The target, a bacterial DUF433 domain-containing protein, presents a chemically mixed site. Its loops and helices place acidic and basic side chains beside aromatic rings and exposed backbone, so a binder must accommodate both signs of charge while covering nonpolar surface. The binder here is an antibody Fv, with residues numbered sequentially along each chain rather than by an antibody convention.

Target sequence: MRFNDECLTIERLVYRENESMKEQELLKRITFNPDIFSGKPIIRGHRIAVEHILGMLVAGDSIESLLDAYPYLEKEDILACLAYAHRMVAHERVEITV

Starting design: VH: EVQLVESGGGLVKPGGSLRLSCAASGFTFSNRIMHWVRQTPEKRLEWVATIRHDGSKTYFPDSVKGRFTISRDNAKNSLYLQMNSLRAEDTAVYYCARDGGDYDEDYEQYIDVWGQGTTVTVSS VL: DIVMTQTPLSLSVTPGQPASISCKSSQRLDNEFLEASVNWYLQKPGQSPQLLIYYVSDRFSGVPDRFSGSGSGTDFTLKISRVEAEDVGVYYCMQQTQSPITFGGGTKVEIK

In silico complex, binder last:
């Protein structure tokens, strides 16, 4: 939970709650196993790290290209990697810019 | 006991069609990615097709793409391979193969169970 | 496509002696964020292939501990510490790290 002003308007509060529920649902796909990559975040127990998927996206692969390369993955798995990064950046923003 | 039993092989002329079937038992078929793998007369193993556990996506090598179709009927625990425009190089023993990953558990990517195979001969 | 080059093409082994089979991929299969799915199969005479080793080094259930796998990058090895008569057949490596799935050409193991 971020330290945000709780006096947000009703429209902003509903919007933030809807985004949190979508993100929370996606984040269920991110798992951790101490025996796989020393506990780095992985996708639904697969031996593939979130960092690998994000790296491929940065290198220019599309979601469709990734799904063709990894038959066990779903679109929501790729979105889960992005949701994980989004949450991490949100927390880091509080530390860096203020 | 896990079993995969292929059927439908036979002799067919070039340009012909053939449909292979695989009956699965002893595991939750609807949770498993399934493959077809063939073994040529030269004993080389070649991947032929993959289908997701729910049938939502299929995968093929360029050598068969557009000619072969993979499908499944999870209610009947059955996997199928429709082979069209057959060529001499498609002559092989065709194996139904189960992936070791289970959709509801931690996945691992390897083929763990093979059927007995069914022979397809494409000859004029 | 990833080419899996398997050597030797055949082995003739005295019972009780070790055997080693090499499989080399045409490109790197792993990195710090991705484990290689390199798997080893034995096809005994008249049978379909059976899994021995998955993810480079993990023994499949019921496989004797005389079978071991190792490797990383492009170089992968299957070792049989003491070959027995029941180990005769053709051994295949396979990678499933990325599509398309590709197999090595096979290594025939015989008892002399």
């Amino acid at each position: 939970m971020r330290f945000n002003d709780e006096c947000l308007t009703i429209e902003r509060l509903v919007y933030r709650e809807n985004e949190s529920m979508k993100e929370q649902e996606l984040l269920k796909r991110i798992t951790f196993n101490p025996d796989i990559f020393s506990g780095k975040p992985i996708i639904r127990g697969h031996r593939i790290a979130v960092e690998h998927i994000l790296g491929m996206l940065v290198a220019g692969d599309s979601i469709e290209s990734l799904l063709d390369a990894y038959p066990y993955l779903e679109k929501e798995d790729i979105l889960a990697c992005l949701a994980y990064a989004h949450r991490m950046v949100a927390h880091e923003r509080v530390e860096i810019t203020v | 006991e896990v079993q995969l039993v292929e059927s439908g092989g036979g002799l067919v002329k070039p340009g012909g069609s053939l449909r292979l079937s695989c009956a699965a038992s002893g595991f939750t078929f609807s949770n498993r990615i399934m493959h077809w793998v063939r073994q040529t007369p030269e004993k080389r193993l070649e991947w032929v097709a993959t289908i997701r556990h729910d049938g939502s996506k299929t995968y093929f090598p360029d050598s068969v793409k557009g000619r072969f179709t993979i499908s499944r009927d999870n209610a009947k625990n059955s996997l199928y391979l429709q082979m069209n425009s057959l060529r001499a190089e498609d002559t092989a023993v065709y194996y139904c193969a189960r992936d070791g990953g289970d959709y509801d558990e931690d996945y691992e990517q390897y083929i763990d169970v093979w059927g007995q195979g069914t022979t397809v001969t494409v000859s004029s | 496509d990833i080419v899996m080059t398997q050597t030797p093409l055949s082995l003739s082994v005295t019972p009780g002696q070790p055997a080693s089979i090499s499989c080399k991929s045409s490109q790197r299969l792993d990195n710090e964020f991705l484990e290689a799915s390199v798997n080893w199969y034995l096809q005994k005479p008249g049978q379909s292939p059976q899994l021995l080793i998955y993810y480079v080094s993990d023994r499949f259930s019921g496989v004797p501990d005389r079978f071991s796998g190792s490797g990383s990058g492009t170089d992968f090895t299957l070792k049989i510490s003491r070959v027995e008569a029941e180990d005769v057949g053709v051994y295949y490596c396979m990678q499933q790290t990325q599509s398309p799935i590709t197999f090595g050409g096979g290594t025939k193991v015989e008892i002399k």

Every structure and effect on binding described here comes from computation, not experiment. Each mutant is built on, and compared with, the working design, meaning the best variant up to that point.

## Mutant 1: heavy Lys57→Leu

For heavy Lys57→Leu, the model expects binding to fall. This CDR-H2 lysine lies against target Asp68 and forms a salt bridge with it, whereas the leucine cannot be placed reliably. Loss of the charge pair is a plausible cause, and the starting sequence remains the working design.

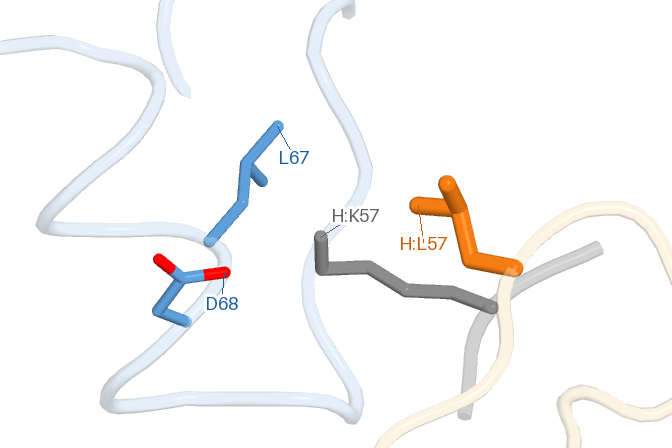
Heavy Lys57→Leu near target Leu67 and Asp68, with the old side chain in gray, the new in orange and target residues in blue. Dashes in these pictures mark polar contacts in a single prediction; the text follows the consensus of the predictions, so the two can differ.

## Mutant 2: heavy Lys57→Arg

Upon heavy Lys57→Arg, the complex is predicted to form far more readily. Arginine keeps the salt bridge to target Asp68, adds another to Glu64 and rests against Leu67. Elsewhere, light Ser99 gains contact with target Pro71. The longer side chain and broad guanidinium group probably suit two carboxylates a helical turn apart. The swap enters the working design.

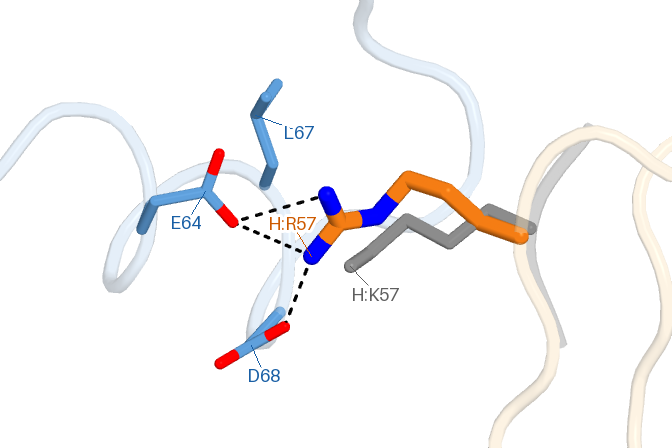
Heavy Lys57→Arg with target Glu64, Leu67 and Asp68.

## Mutant 3: light Ser99→Arg

Engagement of the target by the light Ser99→Arg variant is expected to wane. In CDR-L3, serine touches target Ala69 and Pro71 and shares a main-chain hydrogen bond with Ala69. Arginine retains Pro71 but trades the Ala69 contacts for a hydrogen bond to the target Asp68 backbone, while heavy Ile33 picks up Pro71. A small residue may let the two backbones approach more closely. Serine stays.

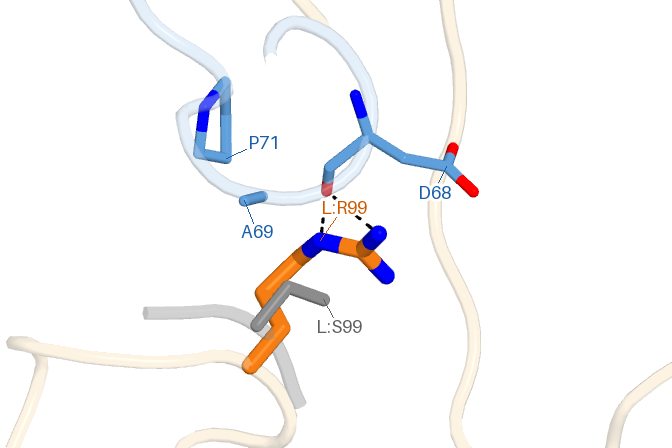
Light Ser99→Arg with target Asp68, Ala69 and Pro71.

## Mutant 4: light Glu32→Phe and Phe33→Lys

Our model estimates that light Glu32→Phe with Phe33→Lys greatly diminishes binding. In CDR-L1, Glu32 only grazes target Phe37 and Lys40, but Phe33 nestles against target Lys40, Ala49, Glu51 and His52 and pairs its backbone with that of Ala49. Neither replacement adopts a well-defined position. Losing the ring at position 33 is a likely cause, although the swaps are not tested separately. Neither is kept.

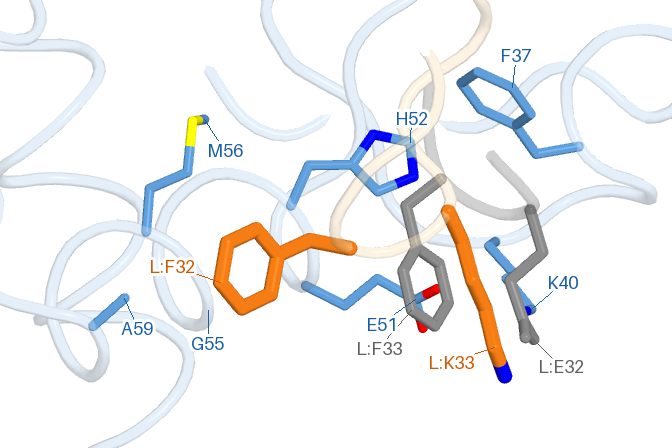
Light Glu32→Phe and Phe33→Lys among target residues including Phe37, Lys40, Glu51 and His52.

## Mutant 5: light Leu34→Ile

The light Leu34→Ile mutant is predicted to bind more loosely than the working design. Both isomers contact target Ile48 and His52 from CDR-L1, and isoleucine also reaches Tyr70, but neighboring light Phe33 loses its contact with target Lys40. Branching next to the backbone may disturb how the loop sits. Leucine is retained.

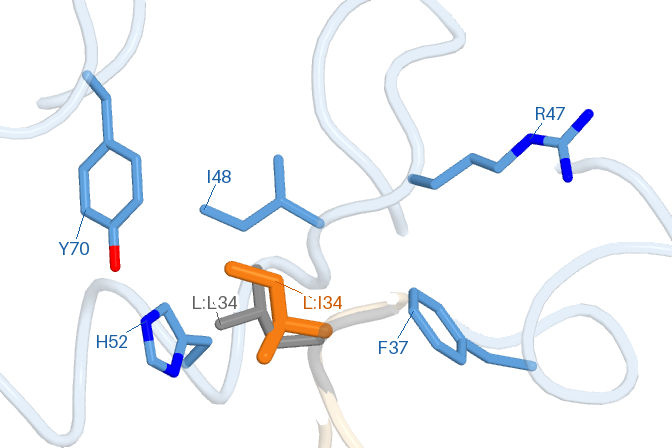
Light Leu34→Ile with target Phe37, Arg47, Ile48, His52 and Tyr70.

## Mutant 6: heavy Tyr59→Ala

For heavy Tyr59→Ala, the model expects binding to fall sharply. The CDR-H2 tyrosine covers target Asp68 and Pro71 and hydrogen-bonds to the Leu67 backbone. Alanine makes no lasting contact, presumably because a methyl group cannot span the gap to the end of this helix. The working design keeps tyrosine.

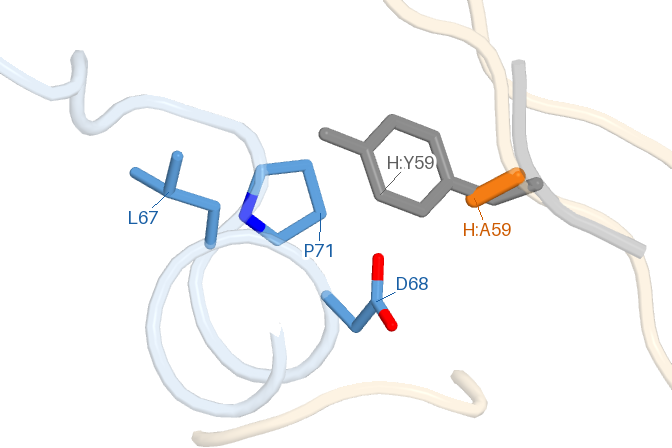
Heavy Tyr59→Ala with target Leu67, Asp68 and Pro71.

## Mutant 7: light Phe33→Tyr and Glu35→Asp

Upon light Phe33→Tyr and Glu35→Asp, the modelled complex forms more readily. Tyrosine preserves the phenylalanine's contacts and adds a hydrogen bond to target Glu51. Aspartate, though shorter, does what glutamate did: it touches target Phe37 and Arg47 and holds Arg47 through a salt bridge and a main-chain hydrogen bond. The new hydroxyl is an attractive explanation, but neither swap can be credited alone. Both are carried forward.

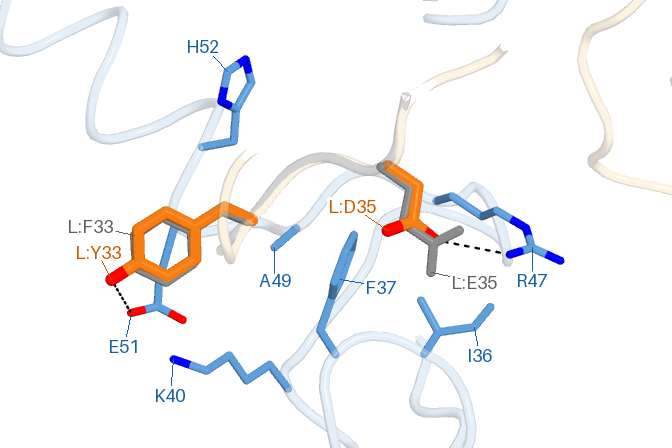
Light Phe33→Tyr and Glu35→Asp among target residues including Phe37, Arg47, Ala49 and Glu51.

## Mutant 8: heavy Glu108→Gln

Predicted engagement of the target by the heavy Glu108→Gln variant wanes steeply. This CDR-H3 glutamate only brushes target Arg47 in the working design, although the two form a salt bridge in the starting complex. Glutamine has no persistent partner, and light Tyr33 loses its hydrogen bond to target Glu51. These modest changes do not fully explain so large an effect, which may reflect lost electrostatic attraction to Arg47. Glutamate stays.

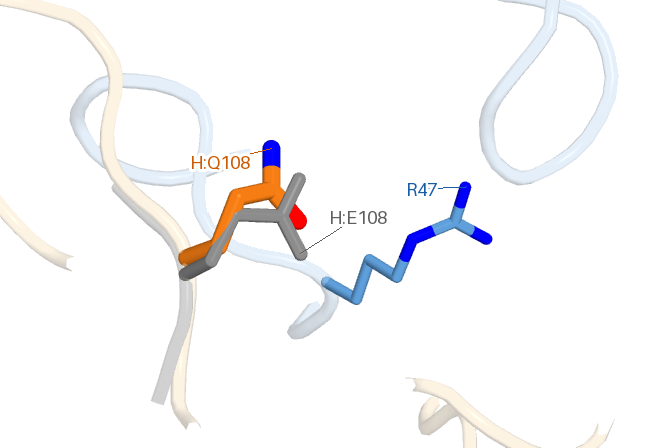
Heavy Glu108→Gln beside target Arg47.

## Mutant 9: light Leu34→Ile

Our model estimates that light Leu34→Ile, now flanked by Tyr33 and Asp35, diminishes binding. Isoleucine again adds target Tyr70 to the Ile48 and His52 contacts, and heavy Ile33 gains target Pro71, but light Tyr33 no longer hydrogen-bonds to target Glu51. In both backgrounds the adjacent ring gives up an interaction, suggesting that isoleucine fits at its neighbor's expense. The swap is set aside.

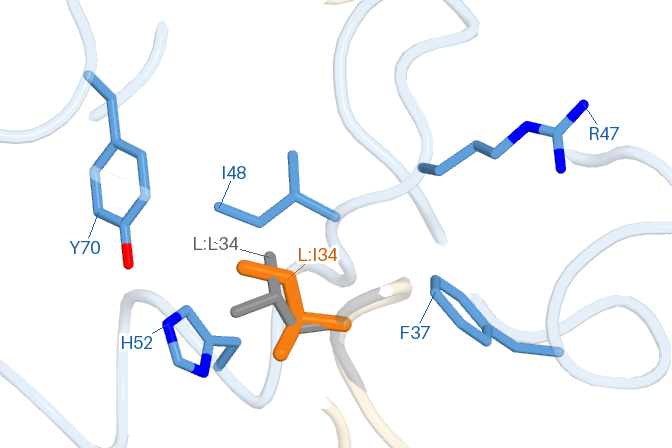
Light Leu34→Ile amid target Phe37, Arg47, Ile48, His52 and Tyr70.

## Mutant 10: heavy Ile33→Met

The heavy Ile33→Met mutant is predicted to bind more tightly than the working design. From CDR-H1, isoleucine touches only target Tyr72, whereas methionine lies across both Pro71 and Tyr72. Its longer, flexible side chain probably follows this nonpolar surface better, enough to offset a lost contact between heavy Tyr107 and target His46. Methionine joins the working design.

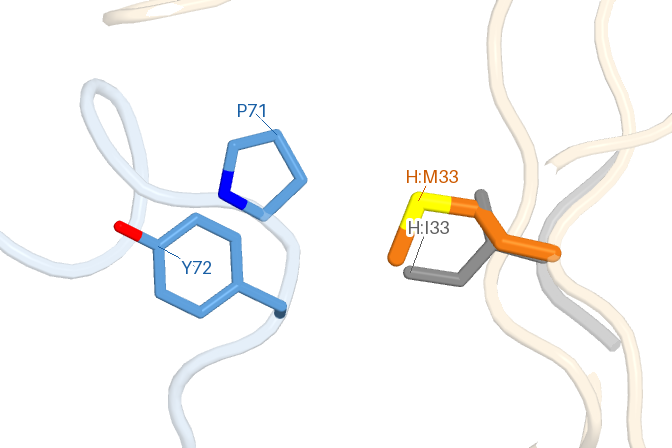
Heavy Ile33→Met with target Pro71 and Tyr72.

## Mutant 11: heavy Arg57→Thr

For heavy Arg57→Thr, the model expects binding to decline. The salt bridges to target Glu64 and Asp68 and the packing against Leu67 disappear with nothing stable in their place, and heavy Tyr59 also loses touch with Asp68. Short, neutral threonine seems ill suited to this acidic helix face, and arginine is kept.

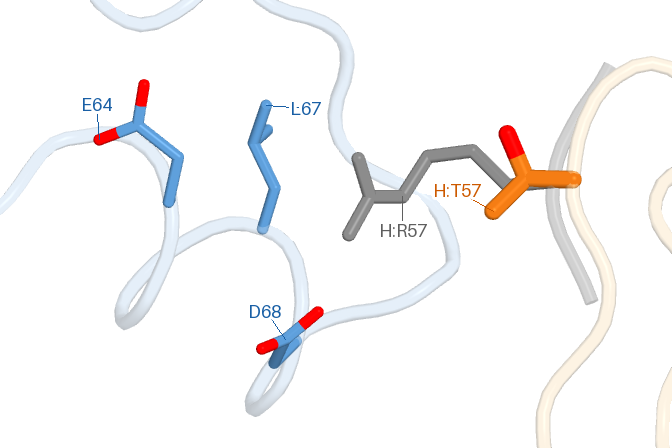
Heavy Arg57→Thr with target Glu64, Leu67 and Asp68.

## Mutant 12: heavy Arg52→Ile

Upon heavy Arg52→Ile, the complex is predicted to form far less readily. This CDR-H2 arginine hydrogen-bonds to the backbone of target Pro71 and Leu73 and lies against Glu74 in a salt bridge. Isoleucine merely skims Pro71. The swap removes a positive charge near target Arg44, and heavy Tyr59 gains a hydrogen bond to the target Leu67 backbone, but these changes apparently cannot replace the polar network. Arginine remains.

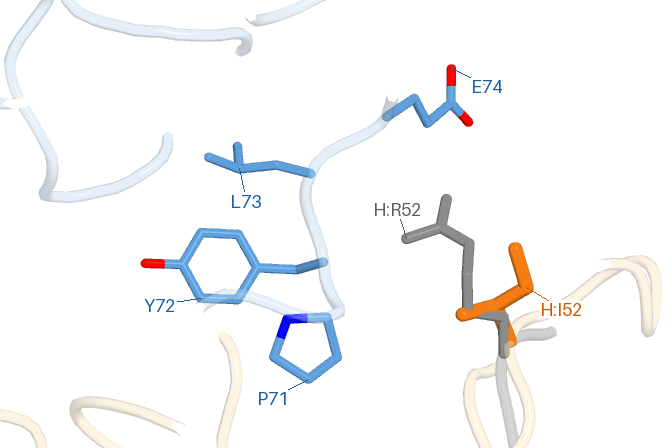
Heavy Arg52→Ile with target Pro71, Tyr72, Leu73 and Glu74.

## Mutant 13: heavy Tyr103→Val

Engagement of the target by the heavy Tyr103→Val variant weakens in the model. The CDR-H3 tyrosine leans on target Glu74 and hydrogen-bonds to it, while valine holds no consistent contact. It probably lacks both the reach and the donor group that this carboxylate favors. The working design is unchanged.

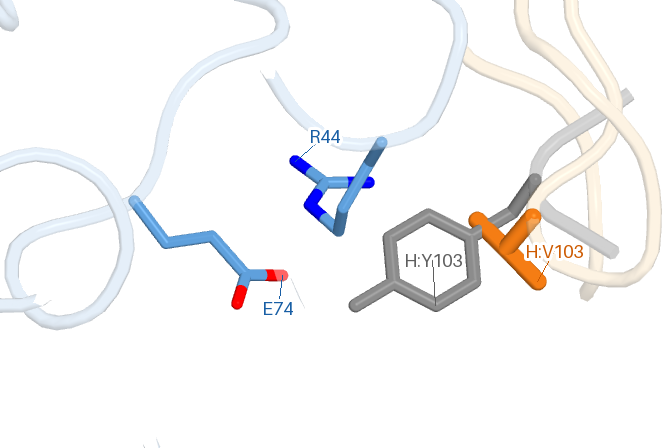
Heavy Tyr103→Val with target Arg44 and Glu74.

## Mutant 14: heavy Arg57→Tyr

Our model estimates that heavy Arg57→Tyr strongly diminishes binding. Tyrosine touches target Leu67 and Pro71 and hydrogen-bonds to Asp68, but forfeits the salt bridges to Glu64 and Asp68. Heavy Arg52 also loses its salt bridge to target Glu74, along with its proximity to Arg44, while heavy Tyr107 regains target His46. Disruption of that second charge pairing may explain why the ring fares worse than threonine. The swap is dropped.

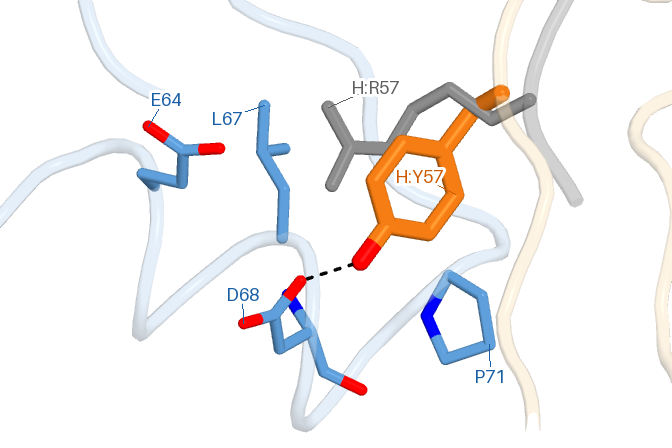
Heavy Arg57→Tyr with target Glu64, Leu67, Asp68 and Pro71.

## Mutant 15: light Thr97→Ile and Ser99→Tyr

With light Thr97→Ile and Ser99→Tyr, computed binding is much looser than that of the working design. Position 97 stays marginal: threonine grazes target Tyr70, and isoleucine grazes Ala69 and Tyr70. Light Tyr99 keeps target Pro71 but loses serine's packing and main-chain hydrogen bond with Ala69. Light Gln98 also parts from target Tyr70, and heavy Arg52 is no longer close to target Arg44. As with light Arg99, bulk may displace CDR-L3, though the paired swaps leave the cause uncertain. Neither is adopted.

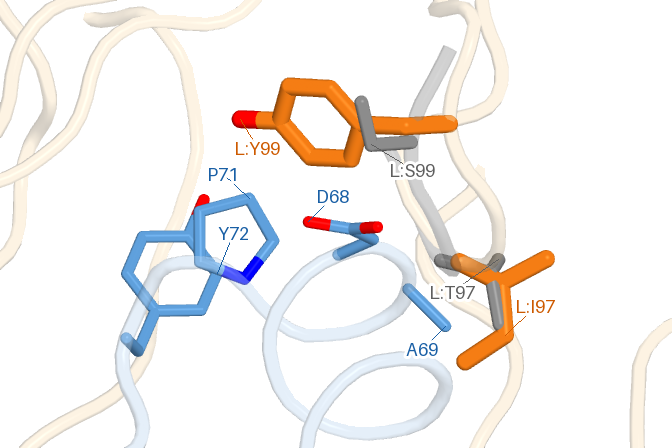
Light Thr97→Ile and Ser99→Tyr with target Asp68, Ala69, Pro71 and Tyr72.

## Mutant 16: light Leu34→Glu

For light Leu34→Glu, the model expects binding to drop. Glutamate contacts and hydrogen-bonds to target His52 and Tyr70, and heavy Tyr59 gains a hydrogen bond to the target Leu67 backbone, but leucine's contact with target Ile48 is lost. The new bonds probably do not repay the lost nonpolar packing and the cost of stripping water from a carboxylate. Leucine stays.

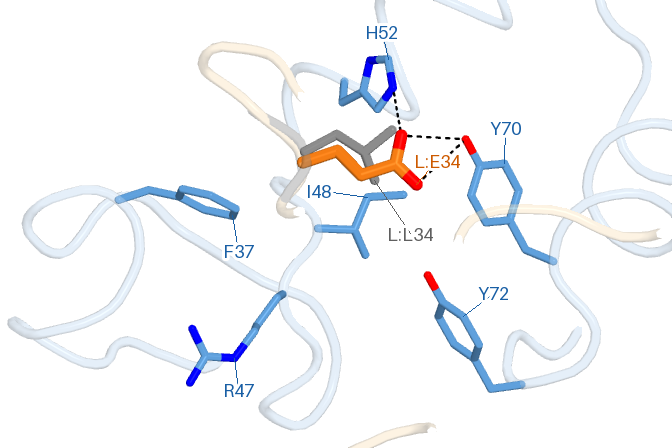
Light Leu34→Glu among target residues including Ile48, His52 and Tyr70.

## The best design and what the predictions favor

The best design is mutant 10, which carries heavy Ile33→Met and Lys57→Arg together with light Phe33→Tyr and Glu35→Asp. Its predicted binding is far better than that of the start, and its interface is modelled with moderate confidence.

Final design: VH: EVQLVESGGGLVKPGGSLRLSCAASGFTFSNRMMHWVRQTPEKRLEWVATIRHDGSRTYFPDSVKGRFTISRDNAKNSLYLQMNSLRAEDTAVYYCARDGGDYDEDYEQYIDVWGQGTTVTVSS VL: DIVMTQTPLSLSVTPGQPASISCKSSQRLDNEYLDASVNWYLQKPGQSPQLLIYYVSDRFSGVPDRFSGSGSGTDFTLKISRVEAEDVGVYYCMQQTQSPITFGGGTKVEIK

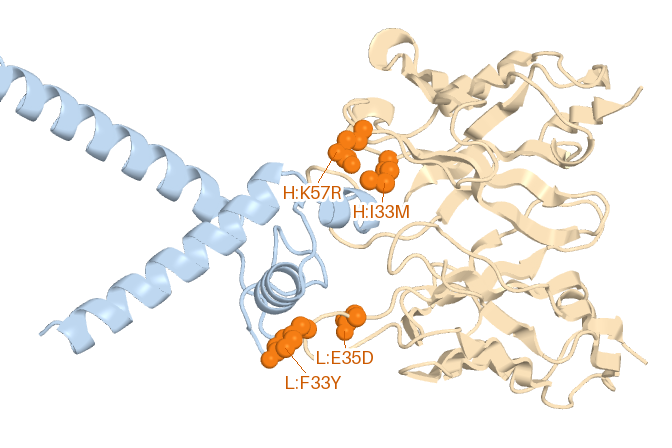
The whole final complex, with the target in pale blue, the binder in pale orange and side chains that differ from the start as orange spheres.

The predictions favor a binder that matches charge patch by patch. Arginine at heavy 57 spans target Glu64 and Asp68, and arginine at heavy 52 holds target Glu74 and the nearby backbone. Carboxylates at heavy 108, light 35 and light 58 surround target Arg47.

Around these charges, the model prefers tyrosines at heavy 59 and 103 and a flexible nonpolar methionine at heavy 33, over target Pro71 and Tyr72. On the light chain it favors an aromatic ring at 33, with tyrosine preferred when paired with Asp35, leucine at 34 against target Ile48, and a small serine at 99 beside the target Ala69 backbone.

The swaps to avoid are those that neutralize heavy 52, 57 or 108, shorten the tyrosines at heavy 59 or 103, put β-branching or a negative charge at light 34, or add bulk at light 99. An extra contact is best judged alongside what its neighbors lose.